# Changing a nanobody against cartilage-associated protein

The target is cartilage-associated protein from Culicinae.

Target sequence: MSILYIIISVSLIQQSAFANAEDHDVDQASSSSSFIDFYEKGVQSYLTNEFEDCVYYLEQAVDRYRNYYETTANCRIECDYATRDVKNRGDFIHPVNIENLRFYELILKRTLCLTNCRKRNFKSLPFEEDFEGYYMDLFKNRRAYAYLHSCYTKTDQITEAASAALTYMVKHPGDTVMQKNFENSIETPGVNKTEIVDMEEKKFVELFVAGILALNDKNWENAVSFMESSVMQYIFDENQCRAYCEGEFDHGFLPDFISAIGSKWCHCLIV

Starting nanobody, numbered sequentially: QVQLVESGGGLVQPGRSLRLSCAASGYTLSKGFVAWYRQAPGKQRELVASIPRRDTTEYADSVKGRFTISRDNGKNTVYLQMNSLKPEDTAVYYCNVRLRNYWGQGTQVTVSS

Predicted complex (target, then binder):
Amino acid sequence: MSILYIIISVSLIQQSAFANAEDHDVDQASSSSSFIDFYEKGVQSYLTNEFEDCVYYLEQAVDRYRNYYETTANCRIECDYATRDVKNRGDFIHPVNIENLRFYELILKRTLCLTNCRKRNFKSLPFEEDFEGYYMDLFKNRRAYAYLHSCYTKTDQITEAASAALTYMVKHPGDTVMQKNFENSIETPGVNKTEIVDMEEKKFVELFVAGILALNDKNWENAVSFMESSVMQYIFDENQCRAYCEGEFDHGFLPDFISAIGSKWCHCLIV
Amino acid sequence: QVQLVESGGGLVQPGRSLRLSCAASGYTLSKGFVAWYRQAPGKQRELVASIPRRDTTEYADSVKGRFTISRDNGKNTVYLQMNSLKPEDTAVYYCNVRLRNYWGQGTQVTVSS
């Protein structure tokens, strides 16, 4: 009645659960898939010369990455605010039992808040932390745009290919192969050069340029409005970058100290 | 050059319907990954509905079954059909081309009894 029966039973349960999960991947995966799943499908489509699928999956991956990044940063900001009253009790935190209890209260409340916030916003994300860090670096360094450039080129979307190349080059200014690819794309007849953009350009840069243009046109009211909006958006983007950099380094005590260390390792280059 | 113009907002009673339109000029919406966002006063902008290139639509949980996003490529227009409106749906609604960061000016929707 032994250990062998238990092993067989667990194996059959695992196989059944795994098969059921796979049955949902095709149609419901597009509504619950992570940016990681879409990225891998996009790369696979590129490798099998299915370039229309490559474009679709990689566009979804980029969009889901932006949502994941922004939502994670917003959760951290929300939860820091929601636990600020524990921080603001005014007592000196010391390695004595009572001060340690307040510190653990802060960490527990913040951790619960973060867990609930992620649960509300994300239905099915991988729990494989090593893979998450690897993929976050891929997207932070705009590596998906190298594949997108190729797939746009192969599907005769040359304006989009030029934009993807430009977007990649902002993070890789020394990549001479992509520089040549960009030049070839913009030299193709019929390309609308005015539609070629950095697809990851921050909103505060766009607003700043609009403010300068309004200033040059002597439209003072719009110039002030655009410049004020640009500054506010810059502050928002900086706060998000800081909030994201603090994430997985929170060891449950001295979170402000971990934030300072994290900002040293995670340099926020907004421009 | 690229312009997105939202229309169809207004003041309605709870339980009624509205249809928002997003018309584009200078950009072909059939190639677009288009979304509707909304922002209530004092809240962050939130995604309401999206329609990617393959028309595999997605919706926020709060609007599933009530809202429908669609596009008419002949008119270069994306629609948001909003049924069974609730006071919680009161917001400015924005049209967005997700990957190119093109935004409309927004249209106000107010649901009040």

Every structure and binding effect described here is predicted by computer, not measured.

## Step 1: K31R

Binder Lys31, in CDR1, has no stable contact with the target. With arginine there, predicted affinity is essentially unchanged, and the starting design remains the current lead. Arg31 only grazes target Gln157, probably too lightly to matter.

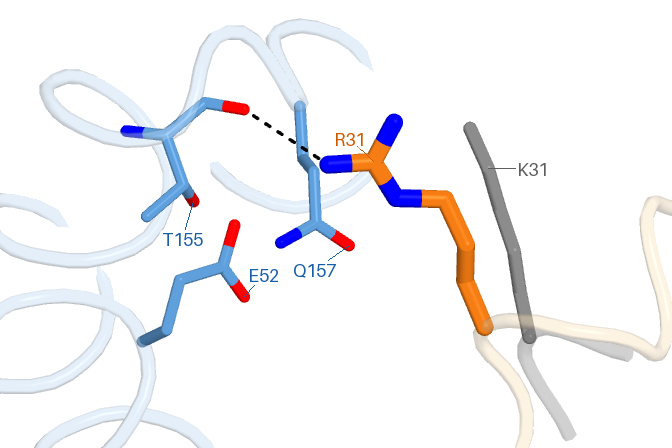
K31R, with the old side chain in gray, the new one in orange, and target Glu52, Thr155 and Gln157 in blue. Only one of the repeated predictions is pictured each time, with dashes for its possible hydrogen bonds; only those that persist from model to model count as bonds in the text.

## Step 2: R53E

Binder Arg53, in CDR2, lies against target Val55, forms a salt bridge with Glu59 and hydrogen-bonds to Gln157. Reversing its charge scores far below the current lead. The variant cannot be placed reliably, plausibly because target Glu59 repels the new carboxylate.

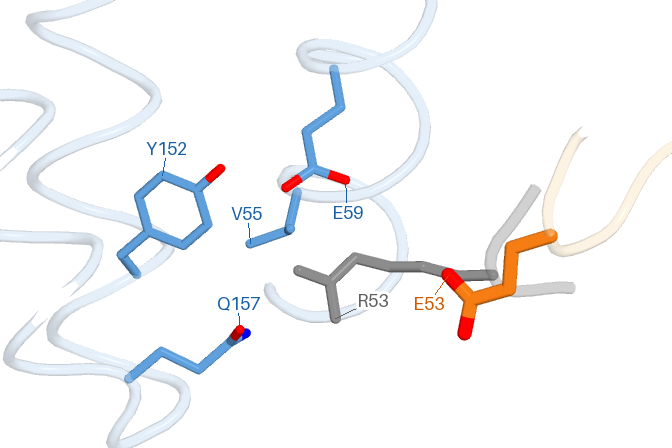
R53E beside target Val55, Glu59 and Gln157.

## Step 3: R53S

The same arginine, partner of target Glu59, now becomes a small, uncharged serine. The predicted effect is neutral, and the change is not kept. Ser53 hydrogen-bonds to Glu59, while binder Lys31, Phe33 and Thr56 gain packing contacts. A positive charge at 53 therefore seems dispensable.

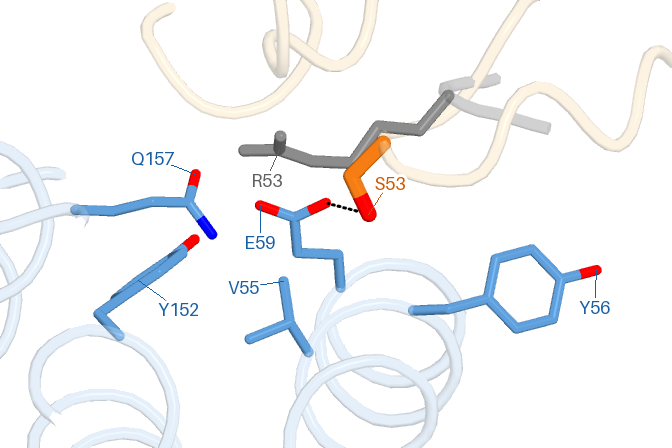
R53S with target Val55, Tyr56 and Glu59.

## Step 4: R98K+L99R

In CDR3, Arg98 forms a salt bridge with target Asp63 and a backbone hydrogen bond to Arg66, while Leu99 rests on target Glu59 and Val62. The pair of changes is expected to hurt, and no dependable binding geometry emerges. Lysine's shorter reach or a charge replacing leucine's nonpolar surface could be responsible.

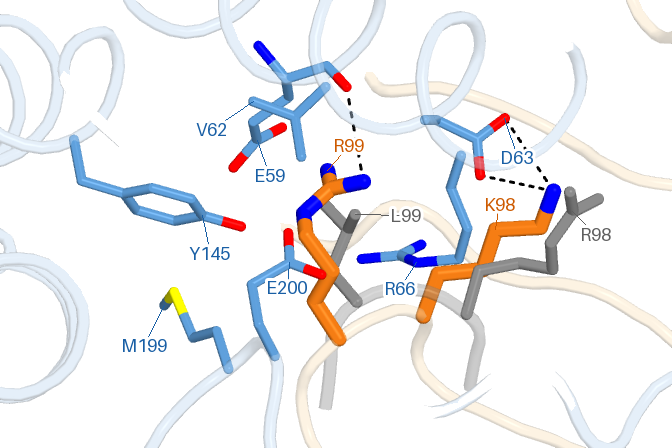
R98K+L99R near target Glu59, Val62, Asp63 and Arg66.

## Step 5: G26H+F33H+E58L

In CDR1, Gly26 brushes target Glu195 and Phe33 covers target Gln60 and Asp63. In CDR2, Glu58 pairs with target Arg64. Predicted affinity is much lower after the three changes, and the binder's placement is uncertain. Losing the phenyl ring or the salt bridge could be costly, but the effects cannot be separated.

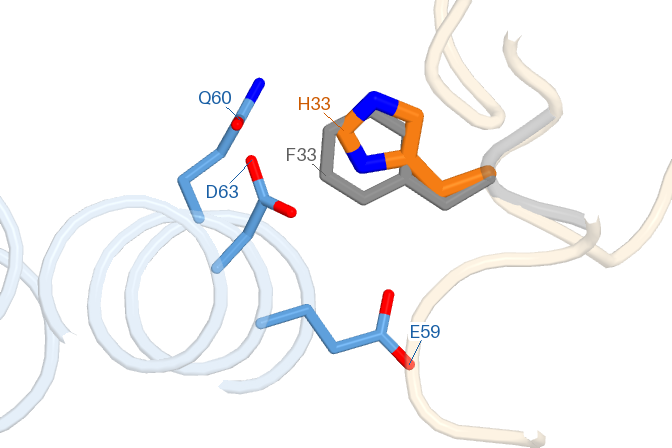
F33H laid onto the earlier design's pose, with target Glu59, Gln60 and Asp63.

## Step 6: G32K+V34I

Neither Gly32 nor Val34, both in CDR1, touches the target consistently. The variant scores above the starting design and becomes the current lead.

Lys32 forms a salt bridge with target Glu160, while Ile34 stays out of steady contact. Binder Tyr27 also settles against target Glu195, and binder Thr56 hydrogen-bonds to target Tyr56. The gain may come from the new charge pair or from a reshaped CDR1.

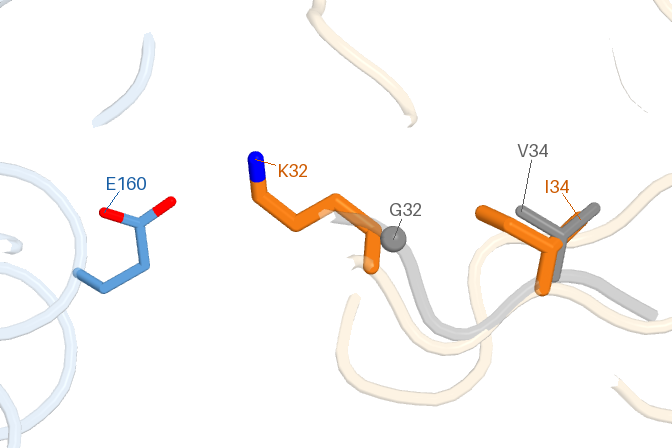
G32K+V34I with target Glu160.

## Step 7: R98K+N101V

In CDR3, Arg98 now engages target Asp63, Arg66 and Asn67, whereas Asn101 has no lasting partner. The predicted effect of changing both is strongly negative, leaving no trustworthy pose. Step 4 also contains R98K, which suggests, without isolating it, that lysine cannot reproduce the hydrogen bonding of arginine's broad guanidinium group.

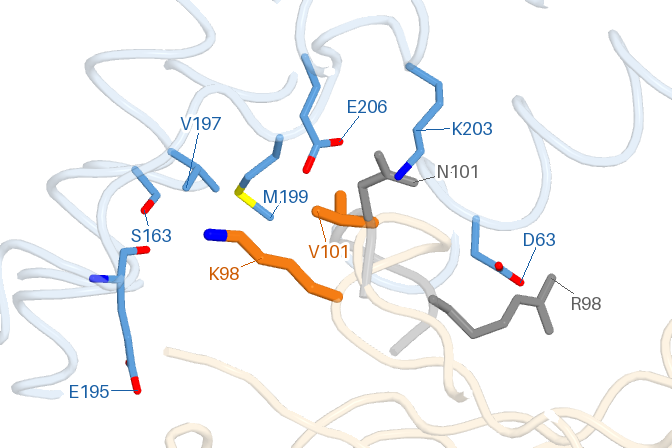
R98K+N101V laid onto the earlier design's pose, with target Asp63, Glu195 and Met199.

## Step 8: K32H+E58D

Binder Lys32 and Glu58 form salt bridges with target Glu160 and Arg64, respectively. This variant falls far below the current lead. His32 touches Glu160 without a salt bridge, Asp58 still pairs with Arg64, and binder Thr56 loses its hydrogen bond to target Tyr56. These modest differences do not explain so large a drop.

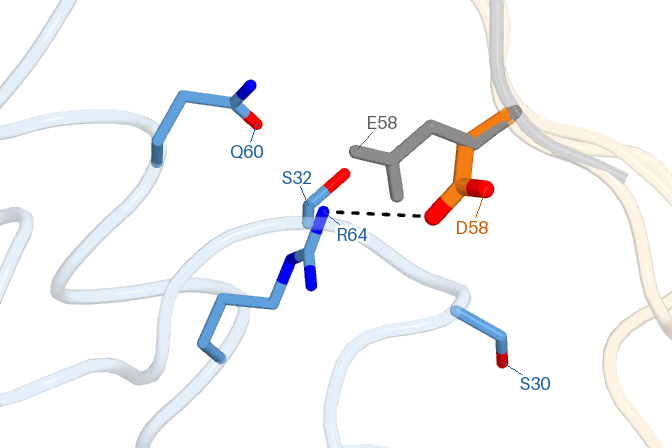
E58D near target Gln60 and Arg64.

## Step 9: K32A+T56I

Binder Lys32 pairs with target Glu160, and Thr56, in CDR2, touches target Asp27 and hydrogen-bonds to target Tyr56. Predicted affinity holds about level, so the current lead stays. Ala32 has no steady contact, and Ile56 leans on the tyrosine. Either the salt bridge contributes little or the isoleucine offsets its loss.

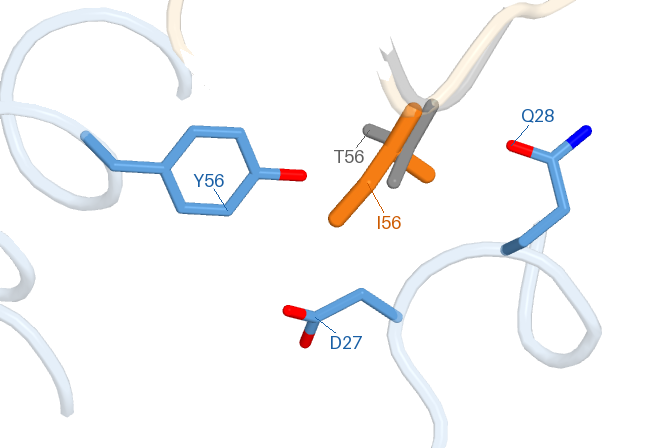
T56I with target Asp27, Gln28 and Tyr56.

## Step 10: R53K+R54K

Binder Arg53 contacts target Val55, Glu59 and Gln157. Its neighbour Arg54 lies on target Tyr56 and forms a salt bridge with target Asp53. Two lysines are expected to hurt badly, and the complex is no longer modelled with confidence. Charge alone appears insufficient. Since position 53 tolerates serine, suspicion falls on the loss of Arg54.

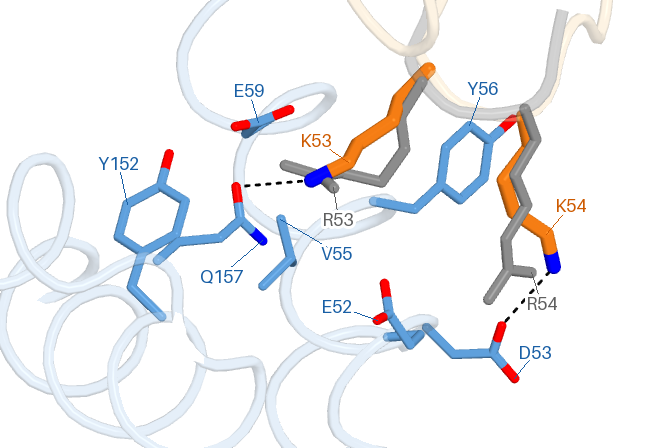
R53K+R54K facing target Asp53, Val55, Tyr56 and Glu59.

## Step 11: R53Q+R54V+R98L

These three binder arginines pair with target Glu59, Asp53 and Asp63, respectively. Without them, predicted affinity is far lower and no convincing pose remains. Removing so much positive charge probably spoils the match to this acidic helical surface.

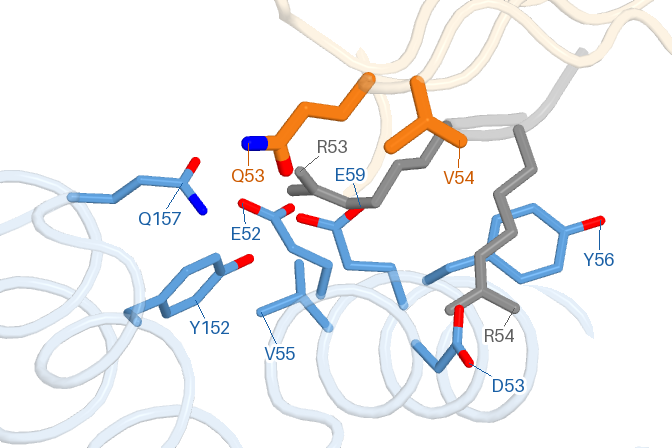
R53Q+R54V beside target Glu52, Asp53, Tyr56 and Glu59.

## Step 12: T28S+P52A+T56I

Thr28, in CDR1, has no regular contact. In CDR2, Pro52 and Thr56 both meet target Tyr56, and Thr56 also touches target Asp27. The predicted effect is positive, and all three changes enter the current lead.

Ala52 and Ile56 sit against Tyr56, and Ser28 skims target Glu195. Binder Arg53 switches its salt bridge from target Glu59 to Glu52 and hydrogen-bonds to target Thr155, while binder Arg54 leaves the tyrosine. CDR2 may fit better in this arrangement, though no single change can be credited.

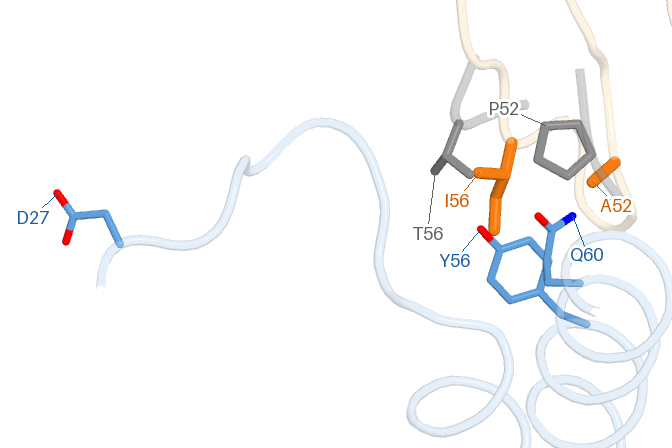
P52A+T56I around target Asp27, Tyr56 and Gln60.

## Step 13: K32R+L99I

Binder Lys32 pairs with target Glu160. Binder Leu99 nestles among target Glu59, Val62 and Met199, with a backbone hydrogen bond to Arg66. The variant scores below the current lead and is dropped. Both new residues keep the same interactions, so the contacts offer no explanation.

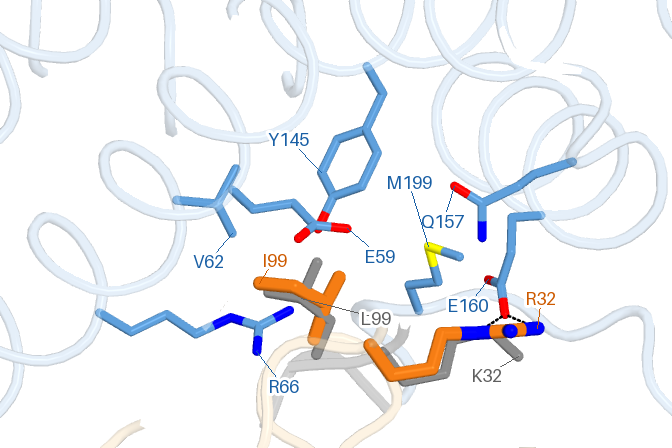
K32R+L99I with target Glu59, Val62, Glu160 and Met199.

## Step 14: R53I

Binder Arg53 now forms a salt bridge with target Glu52, touches Val55 and hydrogen-bonds to Thr155. Predicted affinity is higher with isoleucine, making this the current lead.

Ile53 fits against target Glu52, Val55 and Tyr56. Binder Lys31 gains a hydrogen bond to the backbone of target Thr155 and contact with Gln157, and binder Phe33 reaches target Glu59. A compact hydrophobic side chain likely suits the valine and tyrosine surface, and may leave room for Lys31.

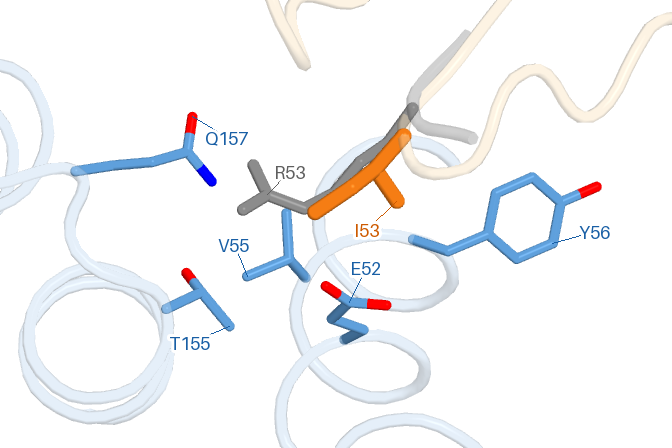
R53I among target Glu52, Val55, Tyr56 and Thr155.

## Step 15: F33T+L99N+R100L

Binder Phe33 spans target Glu59, Gln60 and Asp63, and Leu99 touches target Glu59 and Met199. Arg100, in CDR3, pairs with target Glu160, rests on Met199 and hydrogen-bonds to Ser163 and the Glu195 backbone. The predicted effect is sharply negative, so the changes are discarded.

Thr33 and Asn99 both hydrogen-bond to target Glu59, and Asn99 also to target Tyr152, while Leu100 touches only target Glu195. The new bonds probably cannot repay the lost packing and salt bridge. Binder Arg98 also comes close to the like-charged target Arg66.

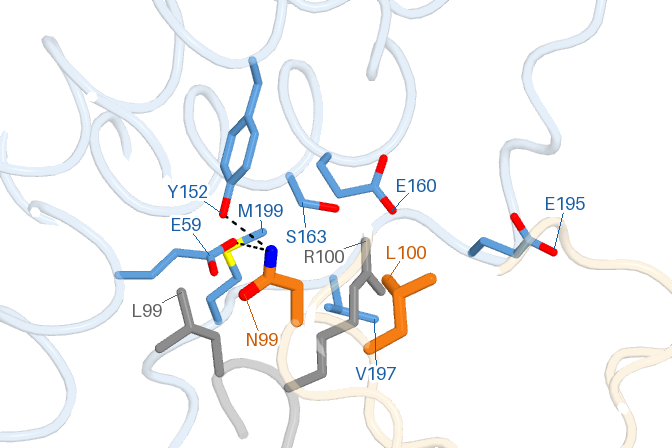
L99N+R100L near target Glu59, Tyr152, Glu160 and Glu195.

## The resulting design

The best design comes from step 14 and carries T28S+G32K+V34I+P52A+R53I+T56I. Its predicted affinity is far higher than that of the start, and its interface is modelled with confidence.

Final sequence: QVQLVESGGGLVQPGRSLRLSCAASGYSLSKKFIAWYRQAPGKQRELVASIAIRDITEYADSVKGRFTISRDNGKNTVYLQMNSLKPEDTAVYYCNVRLRNYWGQGTQVTVSS

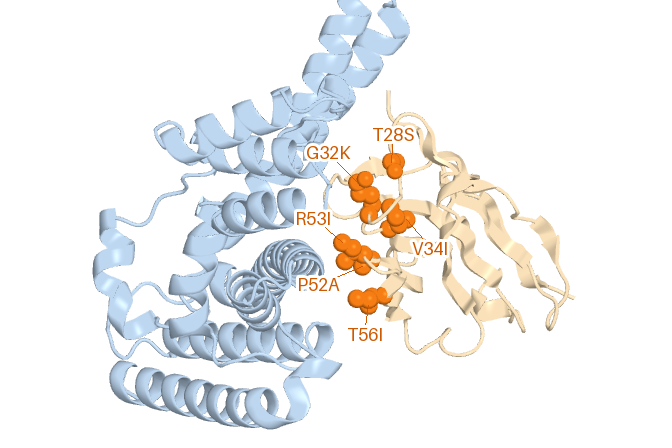
The final complex, with the target pale blue, the binder pale orange and the side chains that differ from the start as orange spheres.

## What this target wants from a binder

The predictions favor arginines facing the target's acidic residues: binder Arg54 at Glu52 and Asp53, binder Arg98 at Asp63, and binder Arg100 at Glu160. Binder Glu58 supplies the opposite pairing with target Arg64. Support for each comes from modelled contacts and combined changes.

They also favor nonpolar packing, with binder Ala52, Ile53 and Ile56 around target Tyr56, binder Phe33 across Glu59, Gln60 and Asp63, and binder Leu99 against Glu59 and Met199. Isoleucine at 53 is the only gain traced to a single change. In CDR1, Lys31 and Lys32 add contacts near target Gln157 and Glu160, although Lys32 ends without its salt bridge and may be replaceable.

The predictions argue against glutamate at binder position 53. Less directly, they discourage lysine at 54 or 98, polar replacements for Phe33 or Leu99, and giving up Glu58 or Arg100.